Sequence changes in a minibinder against TsaE

The target was the tRNA threonylcarbamoyladenosine biosynthesis protein TsaE from Bacteroidota.

Target sequence: MKHQWLAEKVDDLDAIAATIVQSFPSLRLFTLEGDLGSGKTSLVKAMGKVLGVDEIISSPSFAILQEYGDPVRIYHFDLYRLERSEELLEIGFEDYLYSPCYVFIEWPSIAEKWLKEHPLGKIDIEIMENNDRLVNLVI

Starting binder sequence: MALTREEKKQIFRQLARIERYFRENPEEVESVDGIARVLSRYLRRMAHLADKIEEMFEFMLRLFSRRHRALFEEAFRKLKARARR

This is the structural model for those sequences.
Amino acid sequence: MKHQWLAEKVDDLDAIAATIVQSFPSLRLFTLEGDLGSGKTSLVKAMGKVLGVDEIISSPSFAILQEYGDPVRIYHFDLYRLERSEELLEIGFEDYLYSPCYVFIEWPSIAEKWLKEHPLGKIDIEIMENNDRLVNLVI
Amino acid sequence: MALTREEKKQIFRQLARIERYFRENPEEVESVDGIARVLSRYLRRMAHLADKIEEMFEFMLRLFSRRHRALFEEAFRKLKARARR
């Protein structure tokens, strides 16, 4: 199932985020694709606001996992620096997939075999020629 | 000597908390002393791993920032030296 939204400005991501969270309430696991500056972090921030997360959500900086919320509501993984799926086993990556939290995953290729076993939203954000953003969600 | 999977998962949970602290206090990750101070606070929660401190630090380094790796390595060296005294 493919869904698309056009964002002509950053504020449009708030409405798109609300639609995703409210229309698919059982969907908790998302992969994020898109070039740097496409709006991936802004979309996660917008979705976090819908979920009641009041923390500043920022680009990954110090570790492969960022937690948000108190109690934790969002797990944000950036798997870029990991090279092998065995490293995911060592950290108990699968435990996060069974949690009630939202899970966002950048650079998901080494996690593919775990992700196949769960309902998954694949988000891709495309920068259009006129600088609009096309947000794609595949379920 | 070797870390068990459960020990690795416990270490990873503390790494996530350390990351959150540095996100909220970014000046602390810019110096060896800041990193060592913060790590000391969280290592108390893992005192049961004191006999495996080398293995723990090596595991943590694989999962933490490559940008700050040299600072973390030096901070771990300082913490290990203090522990041996």

All structures and binding effects described here were computed rather than measured.

Trial 1. With R5L/L15S/F64V, the binder was predicted to bind better than the starting design. In helix 1, R5 had formed a salt bridge with target E94 and a hydrogen bond to the backbone of target L89, whereas L5 lay against target L89 and E90. S15 reached target F62, which L15 had not steadily touched, and the loop residue V64 kept the contact that F64 had made with the same ring. Binder I18 also met target F62. Smaller side chains may have let the ring settle against the binder, but no single change could be credited. All three were carried forward, making this variant the current lead.

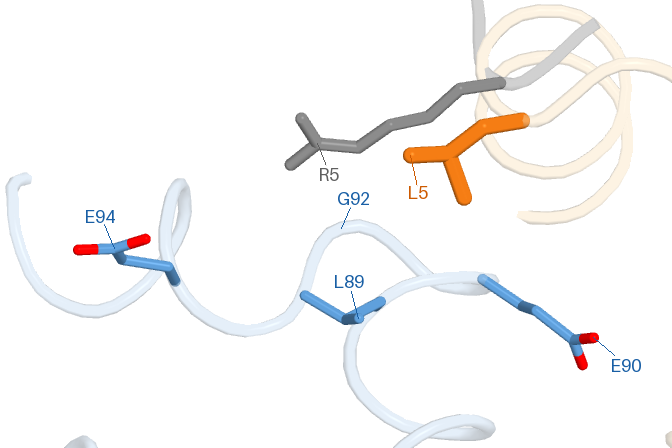
R5L near target L89, E90, G92 and E94, with the old side chain in gray, the new one in orange and target residues in blue. Each close-up shows one of several predicted models, with close polar atoms joined by dashes; only those that persist from model to model count as bonds in the text.

Trial 2. R23H was classified as reducing predicted affinity. From helix 1, R23 had stretched across target I57, P60, Q66 and Y68 and hydrogen-bonded to the backbone of E67. Histidine kept only the Q66 contact, and bonded instead to target S58 and the backbone of I56. These new bonds apparently did not make up for the broad surface that arginine had covered, and R23 was retained.

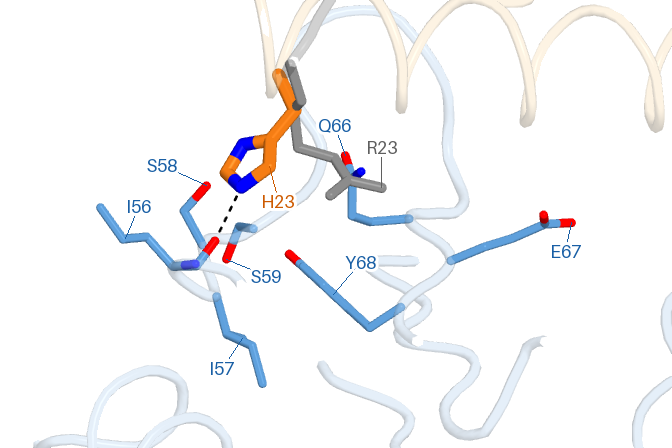
R23H with target I56, I57, S58, S59, Q66, E67 and Y68.

Trial 3. After R23N, the binder was expected to hold the target more loosely than the current lead did. Asparagine hydrogen-bonded to target Q66 but gave up the rest of the arginine's contacts. As with histidine, a shorter polar side chain seemed unable to span the site, and the change was dropped.

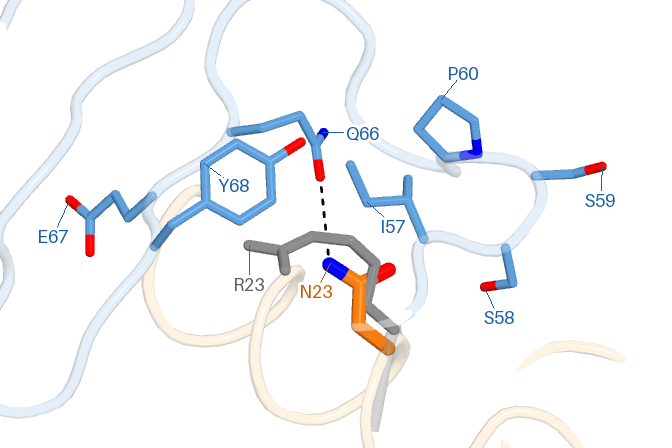
R23N with target I57, S58, S59, P60, Q66, E67 and Y68.

Trial 4. Compared with the current lead, the K8E variant was predicted to bind far more weakly. K8, in helix 1, had rested against target E90 and formed a salt bridge with it. E8 made no lasting contact, and nearby binder L5 lost both target L89 and E90. Reversing the charge probably turned attraction into repulsion and loosened this end of the helix. K8 was kept.

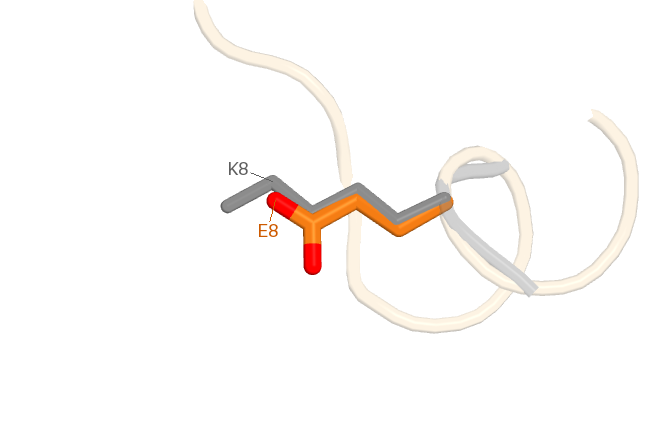
K8E, with the old binder laid onto the new pose and no target residue close enough to be drawn.

Trial 5. Predicted binding with F22A/V29Y/R69H worsened greatly. Alanine removed the contact between binder F22 and target S61. In helix 2, V29 had only grazed target P60 and S61, while the larger Y29 reached target F62, and binder S15 lost its contact with that ring. H69, in helix 5, relieved a like-charge approach to target R81 but touched nothing steadily. Disturbed packing around the target's P60–F62 loop may have outweighed that relief, although the changes were not separated. None was adopted.

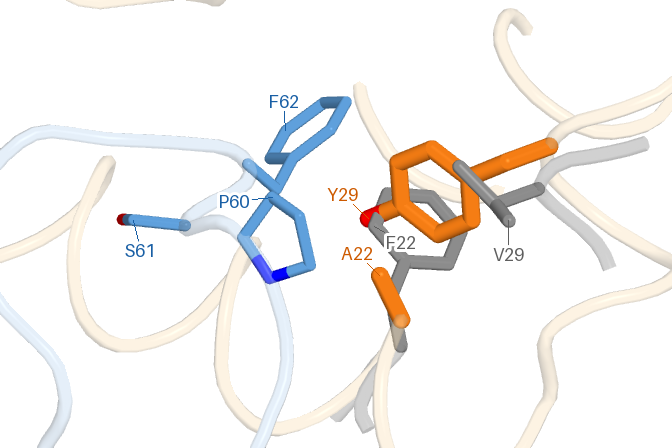
V29Y and F22A with target P60, S61 and F62.

Trial 6. The predicted effect of R23N/S65A/R85Q on affinity was detrimental. N23 touched target I57 and S58 and hydrogen-bonded to Q66, but lost P60, E67 and Y68. In the binder's loop, A65 kept the backbone-to-backbone hydrogen bond with target S61 while giving up the bond made by the serine hydroxyl. Position 85 had no steady contact before or after. R23N had been unfavorable alone and could have accounted for the result, and the current lead stood.

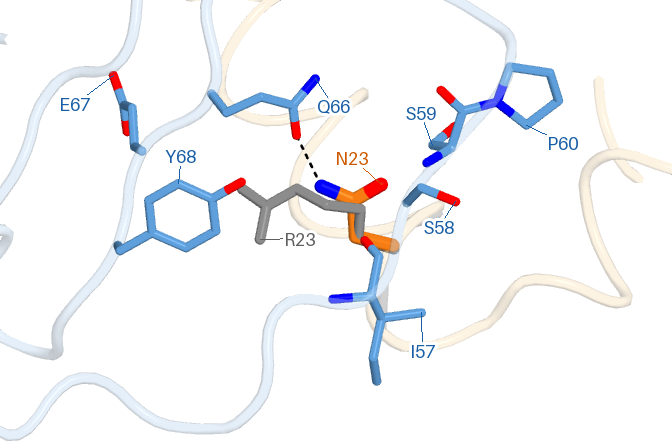
R23N with target I57, S58, S59, P60, Q66, E67 and Y68.

Trial 7. With I11V/R23N/F57Y, the binder ended up with poorer predicted binding. Binder positions 11 and 57 made no steady target contact in either form. N23 this time bonded to target S58 and the backbone of I56, in place of the arginine's wider contacts. Asparagine had thus found different partners in different models without matching arginine in any, and the set was discarded.

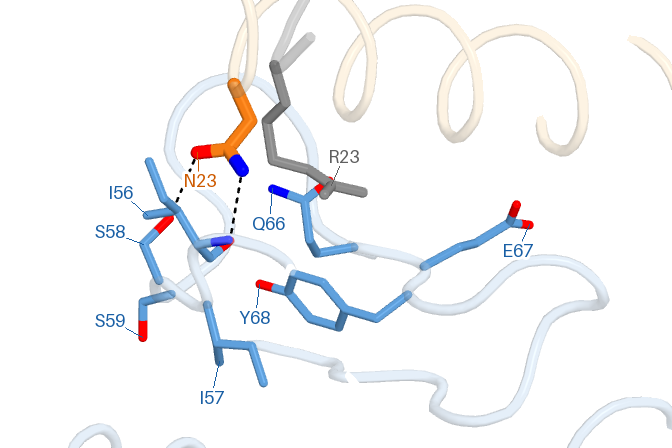
R23N with target I56, I57, S58, S59, Q66, E67 and Y68.

Trial 8. R20K fell into the affinity-reducing class in the predictions. R20, in helix 1, had hydrogen-bonded to the backbone of target G69, whereas lysine formed a salt bridge with target E55. Binder F12 also lost target I64, though it gained F77, and binder S15 lost target F62. Because the charge was unchanged, the reach and hydrogen-bonding geometry of arginine probably mattered here. R20 stayed.

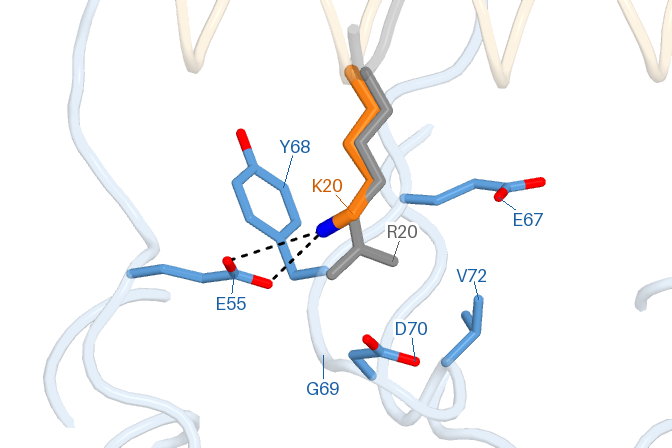
R20K with target E55, E67, Y68, G69, D70 and V72.

Trial 9. After L5Q/A16E/E19N, all in helix 1, the modelled hold on the target was far looser than that of the current lead. Q5 kept target E90 and hydrogen-bonded to the backbone of L89. E16, like A16, lay against target L65 and E67, and it added a hydrogen bond to Y96, but it brought a negative charge close to E67. N19 traded the glutamate's contacts with target S59 and Q66 for P60 and for bonds to the backbone of S61, F62 and L65. Repulsion at position 16 was a plausible cause but was not tested alone. The changes were rejected.

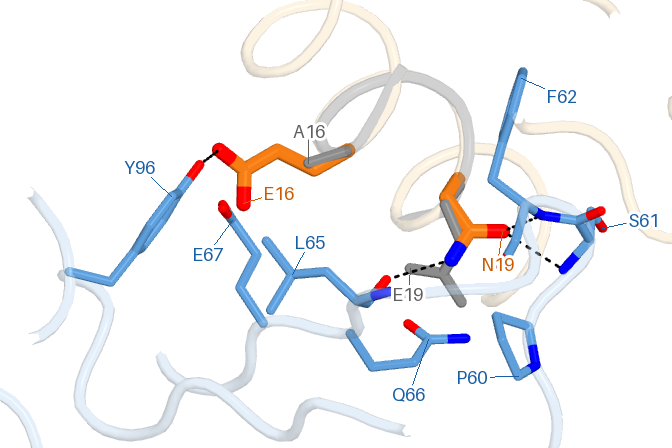
E19N and A16E with target P60, S61, F62, L65, Q66, E67 and Y96.

Trial 10. Set against the current lead, K8E/F12Y/E19K was predicted to bind much more weakly. The variant could not be placed reliably on the target, so its contacts were unknown. It removed the salt bridge to target E90, added a hydroxyl to the ring that had sat among target I64, L65, I91 and Y96, and reversed the charge of the residue that had met target S59, F62 and Q66. K8E alone had been very costly, so little could be inferred about the other two changes. None was kept.

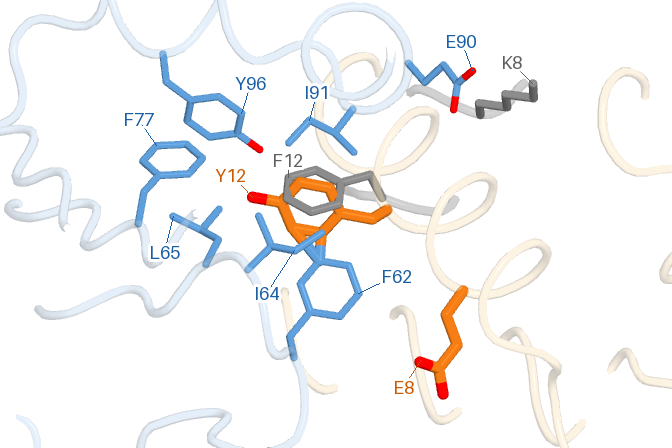
F12Y and K8E with target F62, I64, L65, F77, E90, I91 and Y96.

Trial 11. Computed binding with F12W/V64I/F72I deteriorated sharply, and no dependable arrangement of the complex emerged. In the current lead, F12 had occupied the hydrophobic patch around target I64 and I91, V64 had touched target F62, and F72 in helix 5 had touched target S61 and F62. Tryptophan may have been too bulky for the patch, but the changes around target F62 could also have contributed. The current lead was unchanged.

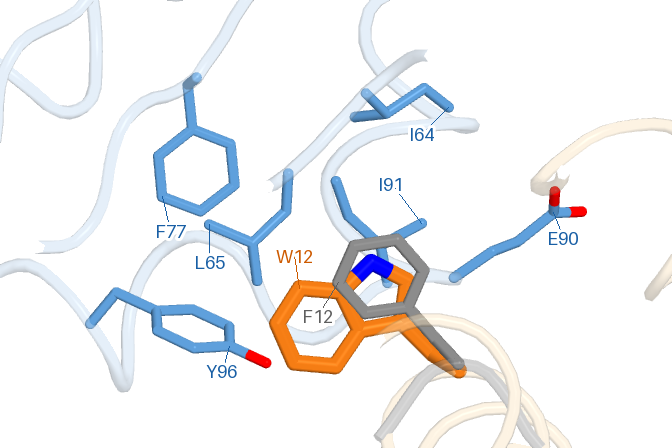
F12W with target I64, L65, F77, E90, I91 and Y96, the variant laid onto the earlier design's pose.

Trial 12. The expected effect of K8E/L63Y/F72N on affinity was strongly detrimental. The position of this variant on the target was also uncertain. L63, in helix 4, had touched target F62 and shared a backbone hydrogen bond with target A63, while F72 had lain against target S61 and F62. The charge reversal at position 8 could have sufficed to explain the loss, leaving the other changes unresolved. The variant was set aside.

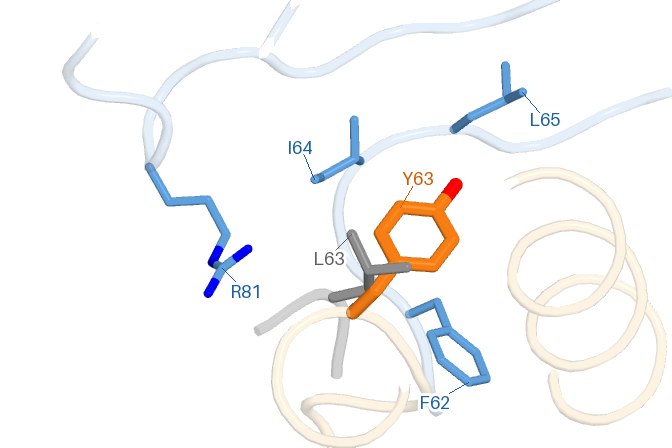
L63Y with target F62, I64, L65 and R81, the variant laid onto the earlier design's pose.

Trial 13. As for K9S/R62T/L63V, the binder was predicted to bind less well. S9, in helix 1, kept the backbone hydrogen bond with target E90 but lost the lysine's contact with target G92. T62, in helix 4, escaped a like-charge approach to target R84 but gave up the salt bridge with E90. V63 exchanged target F62 and A63 for I64 and a backbone bond to R81. The missing salt bridge was one possible cause among several, and the changes were not carried forward.

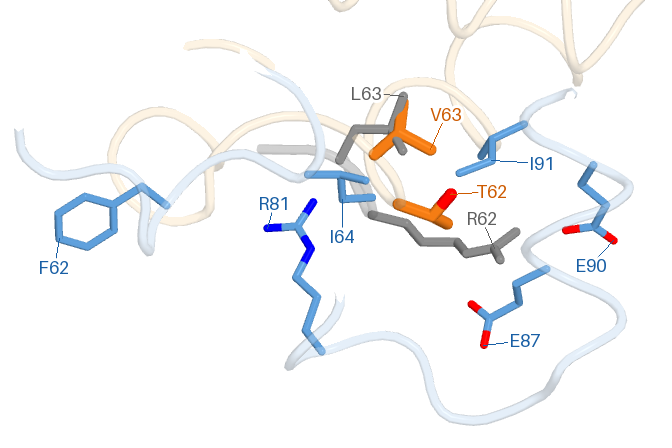
L63V and R62T with target F62, I64, R81, E87, E90 and I91.

Trial 14. L63Y/H68Y/F72T was classified as roughly neutral for predicted affinity. Y63 left target F62 and A63 to lie against I64, L82 and I91 and hydrogen-bond to E90. In helix 5, Y68 lost the histidine's contacts with target P60, and T72 lost those of the phenylalanine with target S61 and F62. Gains and losses may have cancelled. Tyrosine at position 63 and the loss of F72 were tolerated at least in this combination, but the current lead was retained.

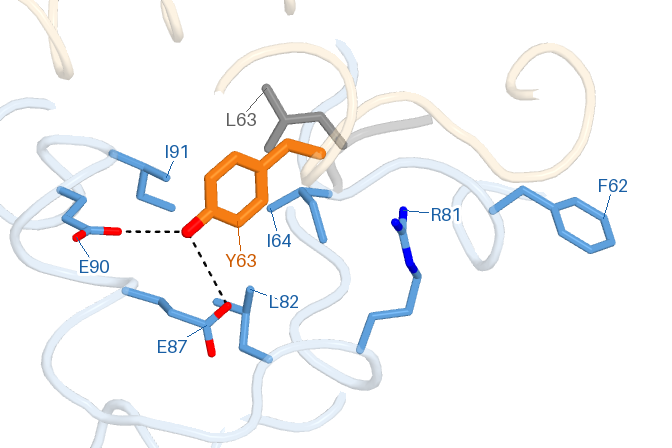
L63Y with target F62, I64, R81, L82, E87, E90 and I91.

Trial 15. After L5R/R13P/L63M, the binder was predicted to grip the target far less tightly than the current lead did. R5 only brushed target L89 and E90, against which L5 had rested, and M63 moved from target F62 and A63 to I64 and I91. Position 13 scarcely touched target Y96 in either form. However, proline lacks the backbone amide hydrogen that a helix needs, and it may have distorted helix 1 next to binder F12. This explanation was not tested separately, and the set was dropped.

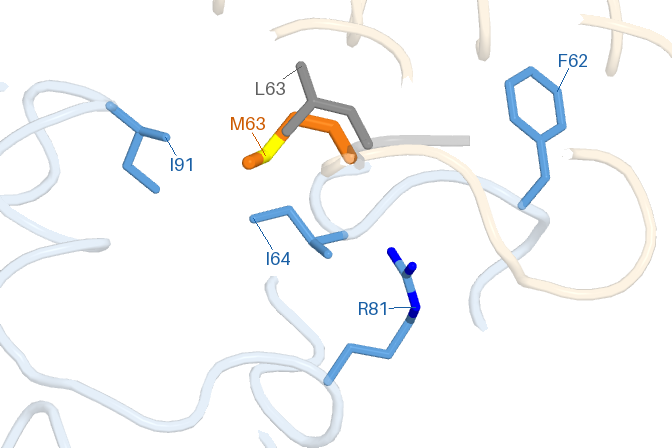
L63M with target F62, I64, R81 and I91.

Trial 16. Relative to the current lead, the L63S variant was predicted to bind more tightly. Serine kept the leucine's contact with target F62 and its backbone hydrogen bond with A63, and also met I64. Elsewhere, binder F12 gained target F77, M60 gained target F62, and E19 shifted from target S59 to P60, while L5 lost target L89. Tyrosine, valine and methionine had also reached target I64, so that contact alone did not explain the gain. The small side chain may have allowed closer seating while preserving the backbone bond. L63S was adopted into the current lead.

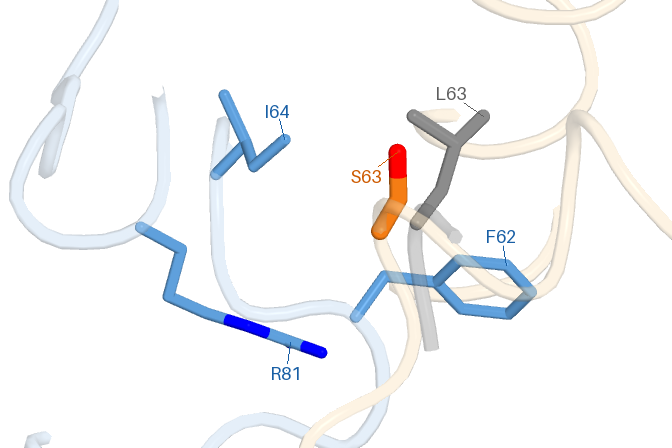
L63S with target F62, I64 and R81.

Trial 17. Predicted binding with R62Q worsened. R62 had formed salt bridges with target E87 and E90, despite lying near the positive charge of target R84. Glutamine made neither bridge and had only a marginal contact with target R81. As the threonine variant had also suggested, attraction to this acidic helix appeared to outweigh the nearby repulsion. R62 was kept.

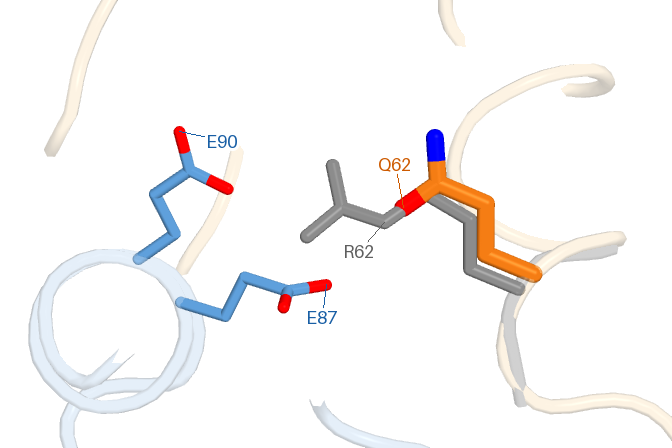
R62Q with target E87 and E90.

The best design overall was that of trial 16, which carried R5L/L15S/L63S/F64V. It was predicted to bind far better than the starting design, and its interface was modelled with confidence.

Final binder sequence: MALTLEEKKQIFRQSARIERYFRENPEEVESVDGIARVLSRYLRRMAHLADKIEEMFEFMLRSVSRRHRALFEEAFRKLKARARR

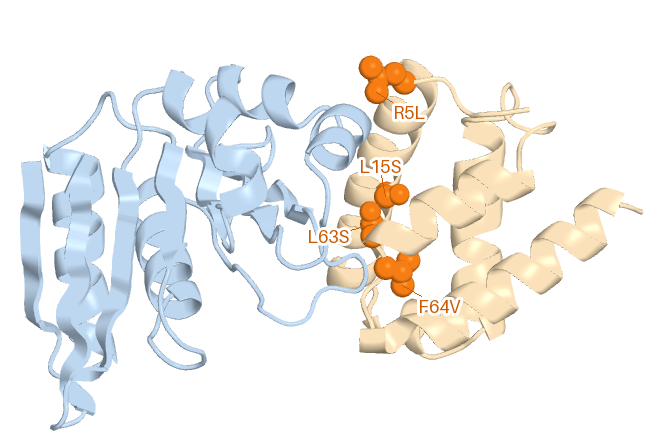
The whole final complex, with the target in pale blue, the binder in pale orange and the side chains that differ from the start as orange spheres.

Taken together, the predictions favored positive charge facing the target's acidic helix, with binder K8 paired to target E90 and binder R62 to target E87 and E90. They also favored arginine at binder positions 20 and 23, where it reached the backbone of target G69 and E67 and, from position 23, covered target I57 and Y68. The hydrophobic core joined binder F12 to target I64, L65, F77, I91 and Y96, with the small A16 alongside against target L65 and E67. Target F62 was surrounded by binder S15, I18, E19, M60, S63, V64 and F72, while S63 and S65 paired their backbones with the same target loop. Serine was preferred to leucine at position 63, whereas L5, S15 and V64 were supported only as a group.

The predictions argued most strongly against a negative charge at binder position 8, and also against shorter side chains at position 23, lysine at 20 and loss of the charge at 62. Tyrosine or tryptophan at 12, glutamate at 16 and proline within helix 1 appeared only in combinations with far weaker predicted binding, and so remained suspect rather than individually established. New hydrogen bonds or salt bridges did not improve predicted binding where they came at the cost of the contacts made by R20 or R23.